# Side-chain replacements in a minibinder for RimM

The target is the ribosome maturation factor RimM from a Calditrichota bacterium, possibly just one domain of it. The binder is a 76-residue minibinder.

Target sequence: MYLIGKVLKPQGIKGEVKTEIITSFPEHFEELSEVFLDEDANIAIEIEKTRFAKNFVYIKFRNIQSRNEAEKLRNKNLYIPESELFPLEDDEFYHHQIIGLDAVSEQGDYIGKITDVETYPENDMLIIKSKDKMTHLVPVVKELIKDVDIESQIVTIKVIDGLLG

Starting binder: DDDDDDEEEIAELFKDPDFRRALYYMMLAHYLLYGPGGDFDPYLEDFLSFAIYRYRYGRYRSSYRRTRIRIRRRRR

Co-folded model of the target and the binder:
């Protein structure tokens, strides 16, 4: 089960709740039809609609019609199973699949270990730490990321002038 | 008036070496994705708006469980 949010408090009188966004993909709330209130997936609750404001998502659940009902959700964690993760395109990966992989050049030279992935509006950046403690930033773009092999735990990078300097 | 405040914050961002490094790699990424003929102005505007938001409100976007990597490419 994956934690995606936490109910903070009721909002208004019609059963809406103010919810802390814990996932890095806030837009996923708009695609979910249900979430679970427990890690064991015993207590499902249906999402009727969502709206965003600042750093919060406001969720209306189908069977929560009043502030009193919404109050019972205060401090509840919201979970989804692995089966509800977005299906990936062939060129897409979760951060947790990438972090920890070894980065090598097209010639097979070791570059470093991927320690983080930073998100930006148009493209992400791999954060790579080399053996000599240098930190490299590599844009996650097709011209530079030539292969991602989860099975071998290796990412192959095209090294161009200025990339690793 | 509100746009003037953005200009001051942009000027403060450019003083930060970590910001300038991130901008360098974003410019490289844009060049690799779109070539020299690509329109950089909208890309730069999105990056600056994101950087100003992060400067004003912090880095709340770093969540601890689930993220998605997009490998952007031109389809044929």
């Amino acid at each position: 089960m994956y934690l995606i949010g936490k109910v903070l408090k009721p909002q208004g009188i019609k059963g809406e709740v103010k919810t802390e966004i814990i996932t890095s993909f806030p837009e996923h709330f708009e695609e979910l039809s249900e979430v679970f209130l427990d890690e064991d997936a015993n207590i499902a609750i249906e999402i009727e609609k969502t709206r965003f404001a600042k750093n919060f998502v406001y969720i209306k659940f189908r069977n929560i019609q009043s502030r009193n009902e919404a109050e019972k959700l205060r401090n509840k964690n919201l979970y989804i199973p692995e089966s509800e993760l977005f299906p990936l395109e062939d060129d897409e990966f979760y951060h947790h699949q990438i972090i920890g992989l070894d980065a090598v050049s097209e010639q097979g030279d070791y570059i470093g270990k991927i320690t983080d992935v930073e998100t930006y509006p148009e493209n992400d950046m791999l954060i790579i730490k080399s053996k000599d403690k240098m930190t490299h930033l590599v844009p996650v773009v097709k011209e530079l990321i030539k292969d991602v092999d989860i099975e071998s735990q290796i990412v192959t990078i095209k090294v161009i002038d200025g990339l690793l300097g | 008036d509100d746009d003037d405040d953005d200009e001051e914050e942009i000027a403060e961002l450019f003083k930060d070496p970590d910001f300038r490094r991130a901008l360098y790699y974003m410019m490289l990424a844009h060049y690799l994705l779109y070539g020299p003929g690509g329109d950089f102005d909208p890309y730069l505007e999105d990056f600056l708006s994101f950087a100003i938001y992060r400067y004003r409100y912090g880095r709340y976007r770093s969540s601890y469980r689930r993220t998605r990597i997009r490998i952007r490419r031109r389809r044929r």

The site has two parts. The binder's second and third helices lie against the target's Y120 to M125 stretch and a mostly hydrophobic patch that includes L137, P139, V141 and L144. The binder's arginine-rich tail runs along the target's D91 to F93 loop.

All structures and outcomes here are computed predictions, not laboratory measurements. Each trial makes replacements in the parent sequence, the best design so far, and is compared with it.

## Trial 1: S62E and T67A

After S62E and T67A, does predicted binding go down?

Result: No, it goes up. Both positions lie in the binder's tail. S62 has no steady contact, and E62 only grazes the target's L3. T67 brushes the target's S24, Y94 and H95, and the smaller A67 is similarly peripheral. Elsewhere, the binder's R65 gains a salt bridge to the target's D116, and its R68 a hydrogen bond to the target's P87 backbone. The tail may settle better, but neither replacement can be credited alone. Both enter the parent sequence.

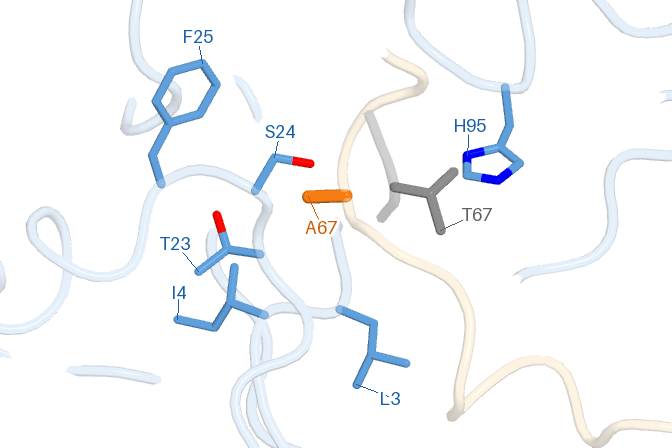
T67A near the target's S24, F25 and H95, with the old side chain gray, the new one orange and target residues blue. Here and below, any dashes link polar atoms that lie close in one sampled model; the text goes by what most predictions agree on, which may be fewer bonds.

## Trial 2: M26A, A29G and R61P

Can M26A, A29G and R61P be ordered without worrying about losing binding?

Result: Yes, binding is predicted to improve. In the second helix, M26 packs against the target's Y120 and A29 against its P139, whereas their smaller successors make only glancing contacts. Tail position 61 has no steady contact either way. Meanwhile, the binder's A22 reaches the target's Y120, and its H30 hydrogen-bonds to the target's E122. Less bulk may let the helix sit closer, though the three effects cannot be separated. All are carried forward.

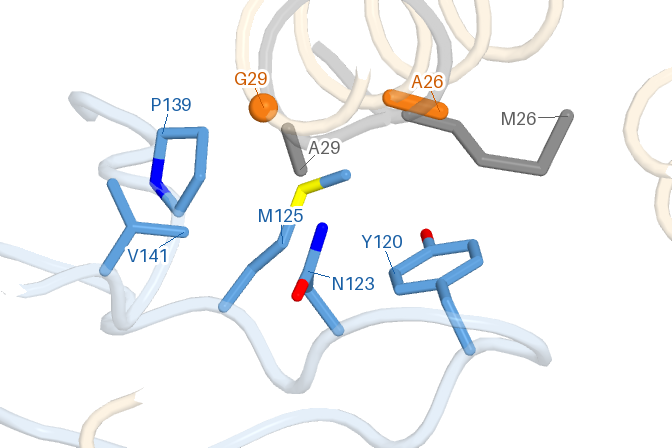
M26A and A29G beside the target's Y120, N123, M125, P139 and V141.

## Trial 3: Y43F, F50D and R65E

What is the verdict on Y43F, F50D and R65E?

Result: Unfavourable, with much weaker predicted binding. In the third helix, F43 keeps the packing of Y43 against the target's E122. F50 covers the target's T119, Y120 and P121, but D50 retains only P121. In the tail, R65 skims the target's S24, while E65 hydrogen-bonds to its T23 and H28. Swapping an aromatic ring for a charge is a plausible cost, but no replacement is isolated. The parent sequence stays.

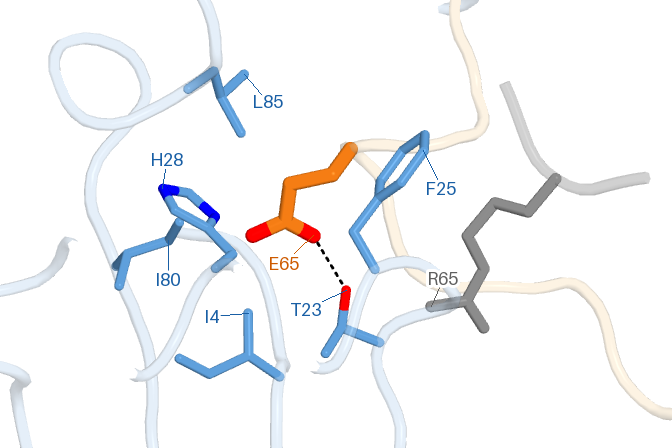
R65E near the target's T23, F25, H28 and L85, with the old binder laid onto the new pose.

## Trial 4: F50V, R54V and A67V

After F50V, R54V and A67V, does predicted binding go down?

Result: Yes, sharply. In the parent sequence, F50 rests on the target's T119 to P121, its helix neighbour R54 lightly touches T119 and Y120, and tail residue A67 packs against the target's S24 and F25. The variant has no reliable modelled placement, so its contacts cannot be read. Valine is shorter than phenylalanine and poorly suited to helices, but the cause remains open. None is kept.

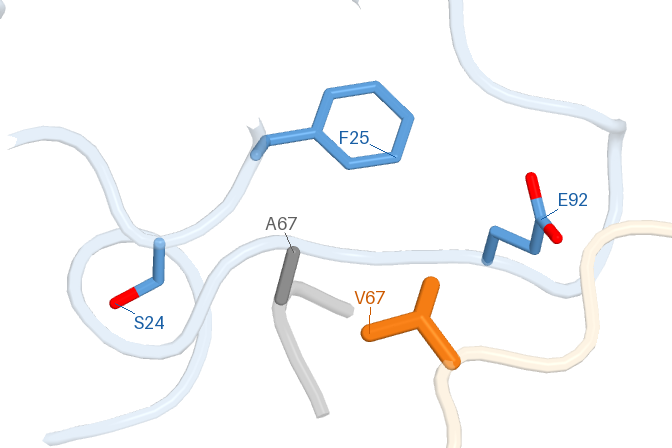
A67V near the target's S24, F25 and E92, with the variant laid onto the earlier design's pose.

## Trial 5: R70E

Can R70E be ordered without worrying about losing binding?

Result: No, a large drop is predicted. Tail residue R70 forms a salt bridge with the target's E92. E70 still packs there, but puts a negative charge beside the target's acidic D91 and E92. Attraction turning into repulsion is the likely explanation. R70 stays.

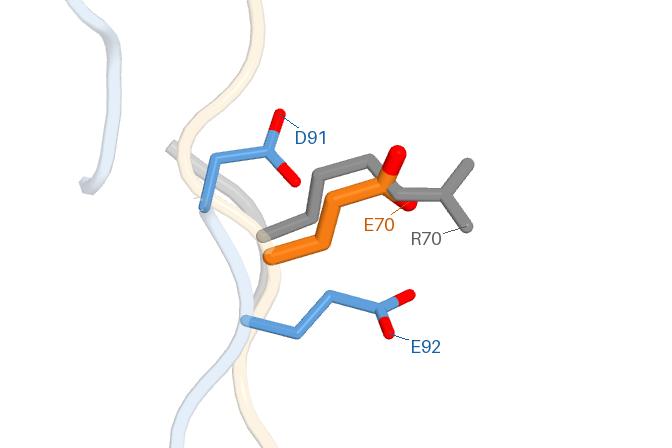
R70E beside the target's D91 and E92.

## Trial 6: D46E

What is the verdict on D46E?

Result: Favourable: predicted binding improves. Both side chains pack against the target's P121 from the third helix. Glutamate keeps the charge, reaches further and generally suits helices better, which may help. The binder's R54 also gains packing against the target's Y120, but the contacts do not clearly explain the gain. E46 joins the parent sequence.

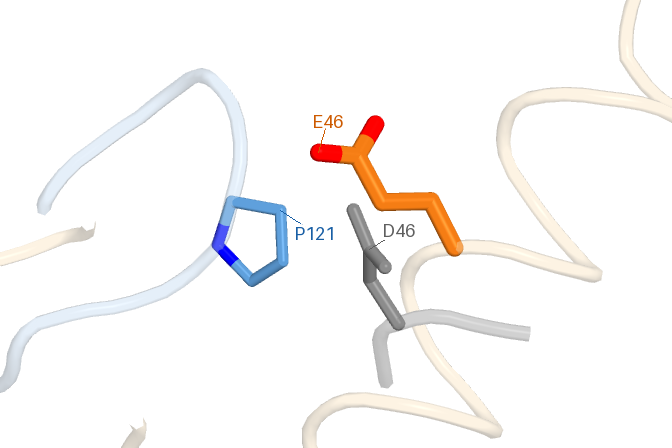
D46E against the target's P121.

## Trial 7: Y43F

After Y43F alone, does predicted binding go down?

Result: No, it stays about level. Y43 packs against the target's P121 and E122 and hydrogen-bonds to the P121 backbone. Lacking the hydroxyl, F43 keeps only the E122 packing. The bond therefore seems dispensable, and the loss in trial 3 more likely involves F50D, R65E or both. The parent sequence keeps Y43.

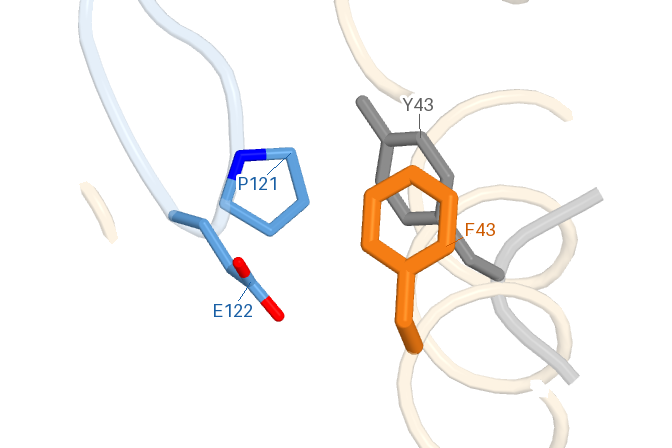
Y43F beside the target's P121 and E122.

## Trial 8: R68I

Can R68I be ordered without worrying about losing binding?

Result: No, binding is expected to drop. Tail residue R68 packs against the target's L88 and Y94 and forms a salt bridge with its E92. I68 packs against the target's F25, L88 and E92 but has no charge. Hydrophobic contact apparently does not make up for the salt bridge. R68 stays.

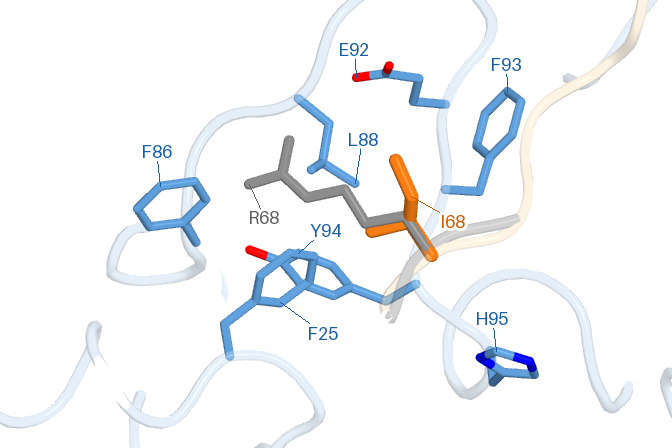
R68I among the target's F25, L88, E92 and Y94.

## Trial 9: R65Y

What is the verdict on R65Y?

Result: Unfavourable, with a steep fall in predicted binding. R65 has no steady contact in this parent sequence, while Y65 packs against the target's I22. Further along the tail, the binder's I69 loses its packing against the target's V140. The ring may pull the tail out of place, though the contacts explain so large a loss poorly. Y65 is not kept.

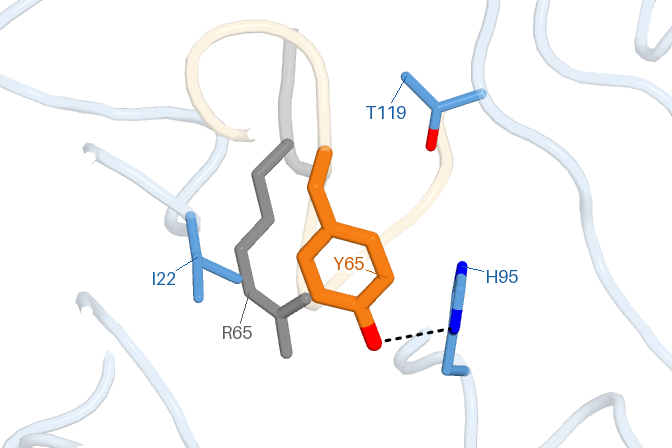
R65Y near the target's I22, H95 and T119, with the old binder laid onto the new pose.

## Trial 10: A22I

After A22I, does predicted binding go down?

Result: No, it rises. A22, in the second helix, already packs against the target's Y120, and isoleucine offers that ring more hydrophobic surface. The binder's R21 also gains packing against the target's L137, and its F47 against the target's P121. A snugger fit of both helices is a reasonable inference. I22 is carried forward.

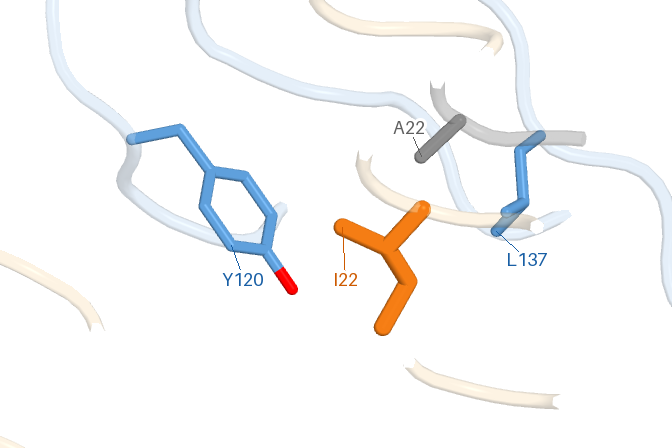
A22I beside the target's Y120 and L137.

## Trial 11: E46D, R65K and R68Y

Can E46D, R65K and R68Y be ordered without worrying about losing binding?

Result: No, predicted binding falls heavily. E46 packs against the target's P121, which the shorter D46 hardly reaches. R65 now has a salt bridge to the target's E20, while K65 finds no steady partner. Y68 packs broadly, including against the target's F25 and Y94, but lacks the R68 salt bridge to E92 and hydrogen bonds to the target's F86 and P87 backbone. Any of these changes could contribute. The parent sequence is unchanged.

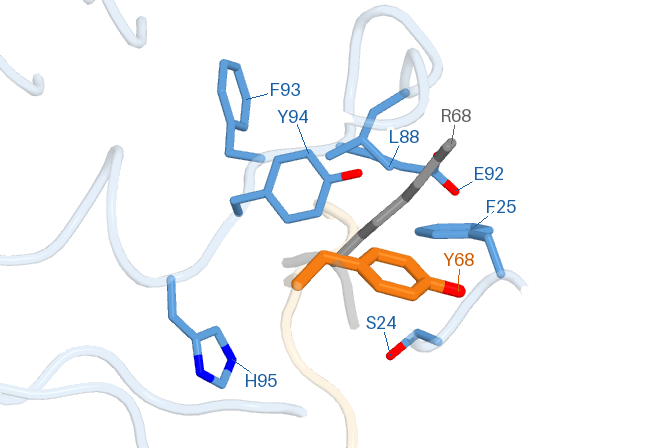
R68Y among the target's S24, F25, L88, E92 and Y94.

## Trial 12: A26R

What is the verdict on A26R?

Result: Unfavourable, with far weaker predicted binding. A26 just brushes the target's M125. R26 packs against the target's Y120 and N123 and hydrogen-bonds to N123, yet the binder's Y43 and F47 both lose contact with the target's P121. The long side chain may wedge the third helix away, which fits the success of the trial that removed methionine here. A26 stays.

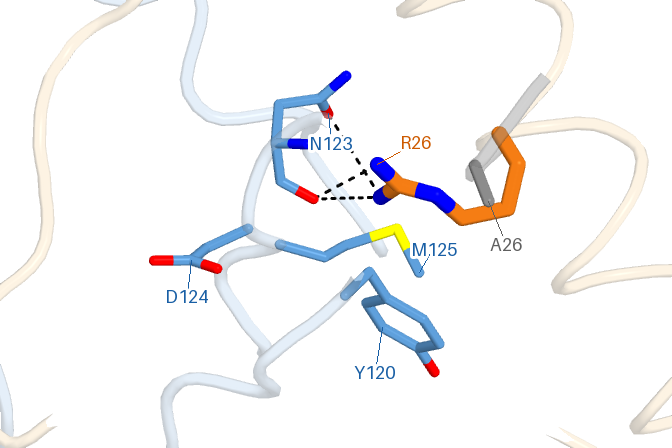
A26R beside the target's Y120, N123, D124 and M125.

## Trial 13: R68Q

After R68Q, does predicted binding go down?

Result: Yes, by a wide margin. Q68 packs against the target's F25, L88 and Y94, but loses arginine's salt bridge to E92 and its bonds to the F86 and P87 backbone. A polar but shorter, neutral side chain seems insufficient. R68 stays.

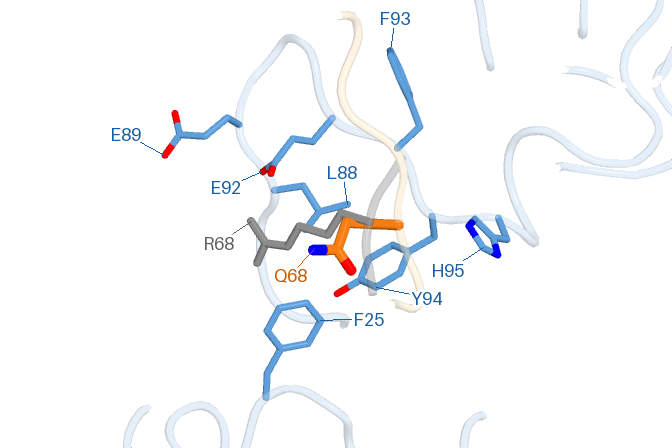
R68Q among the target's F25, L88, E92 and Y94.

## Trial 14: E62T and R68M

Can E62T and R68M be ordered without worrying about losing binding?

Result: No, a large loss is expected. Position 62 stays marginal, grazing the target's N55 before and its E20 after. M68 packs against the target's S24, F25, E92 and Y94 without arginine's salt bridge or hydrogen bonds. The other replacements at 68 make R68M the likelier cause, although it is not tested alone. Neither is kept.

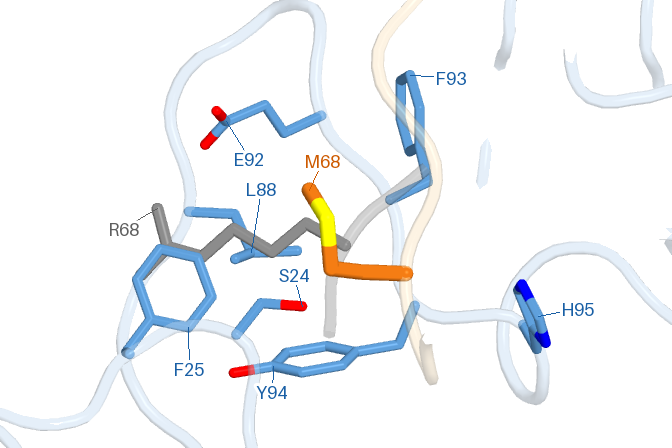
R68M among the target's S24, F25, E92 and Y94.

## Trial 15: R66N

What is the verdict on R66N?

Result: Unfavourable, with greatly weakened predicted binding. Tail residue R66 hydrogen-bonds to the target's Y120 backbone and forms a salt bridge with its D124. Short, neutral N66 does neither and lies against the target's Y2 instead. The binder's H30 and L33 also lose packing against the target's E122, suggesting that R66 helps steady both tail and helices. R66 stays.

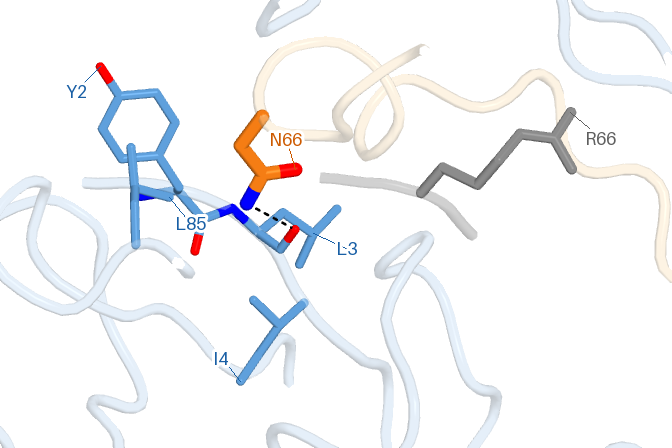
R66N near the target's Y2, L3, I4 and L85, with the old binder laid onto the new pose.

## The best design

The best design comes from trial 10 and carries A22I, M26A, A29G, D46E, R61P, S62E and T67A. It is predicted to bind far better than the start, with a confidently modelled interface.

Final binder: DDDDDDEEEIAELFKDPDFRRILYYAMLGHYLLYGPGGDFDPYLEEFLSFAIYRYRYGRYPESYRRARIRIRRRRR

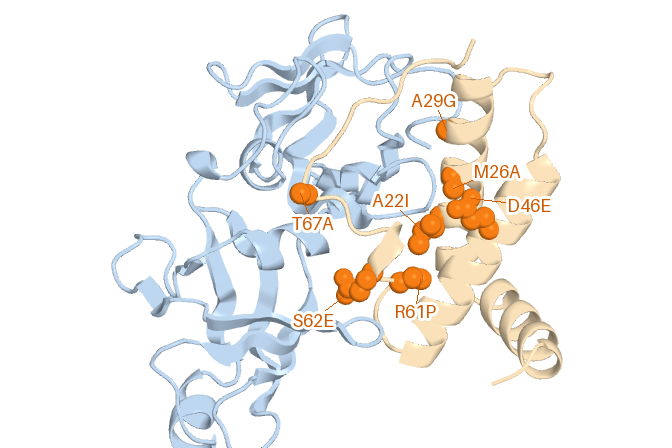
The whole final complex, with the target pale blue, the binder pale orange and side chains that differ from the start shown as orange spheres.

## What this target wants from a binder

The predictions favor hydrophobic cover for the target's Y120 and P121, supplied by the binder's I22, F47 and F50. Alongside them, glutamate does better than aspartate at binder position 46, and either tyrosine or phenylalanine serves at 43. Small residues at binder positions 26 and 29 appear suitable, though they were introduced together. The binder's Y25 and L32 cover the target's M125, L137, V141 and L144, while its I69 and I71 pair with the target's backbone at F93 and D91. These four positions were never varied.

In the tail, the predictions favor arginine at 66 for the target's D124, at 68 for its E92 and nearby backbone, and at 70 for its D91 and E92. Arginine also looks safest at 65, for less clear reasons.

They argue against a negative charge at binder position 70, neutral residues at 66 or 68, and a long, charged side chain at 26. Replacing the binder's F50 also looks risky, although it was changed only in combination. New contacts are a poor guide when they come at the expense of the tail's salt bridges or the packing around the target's P121.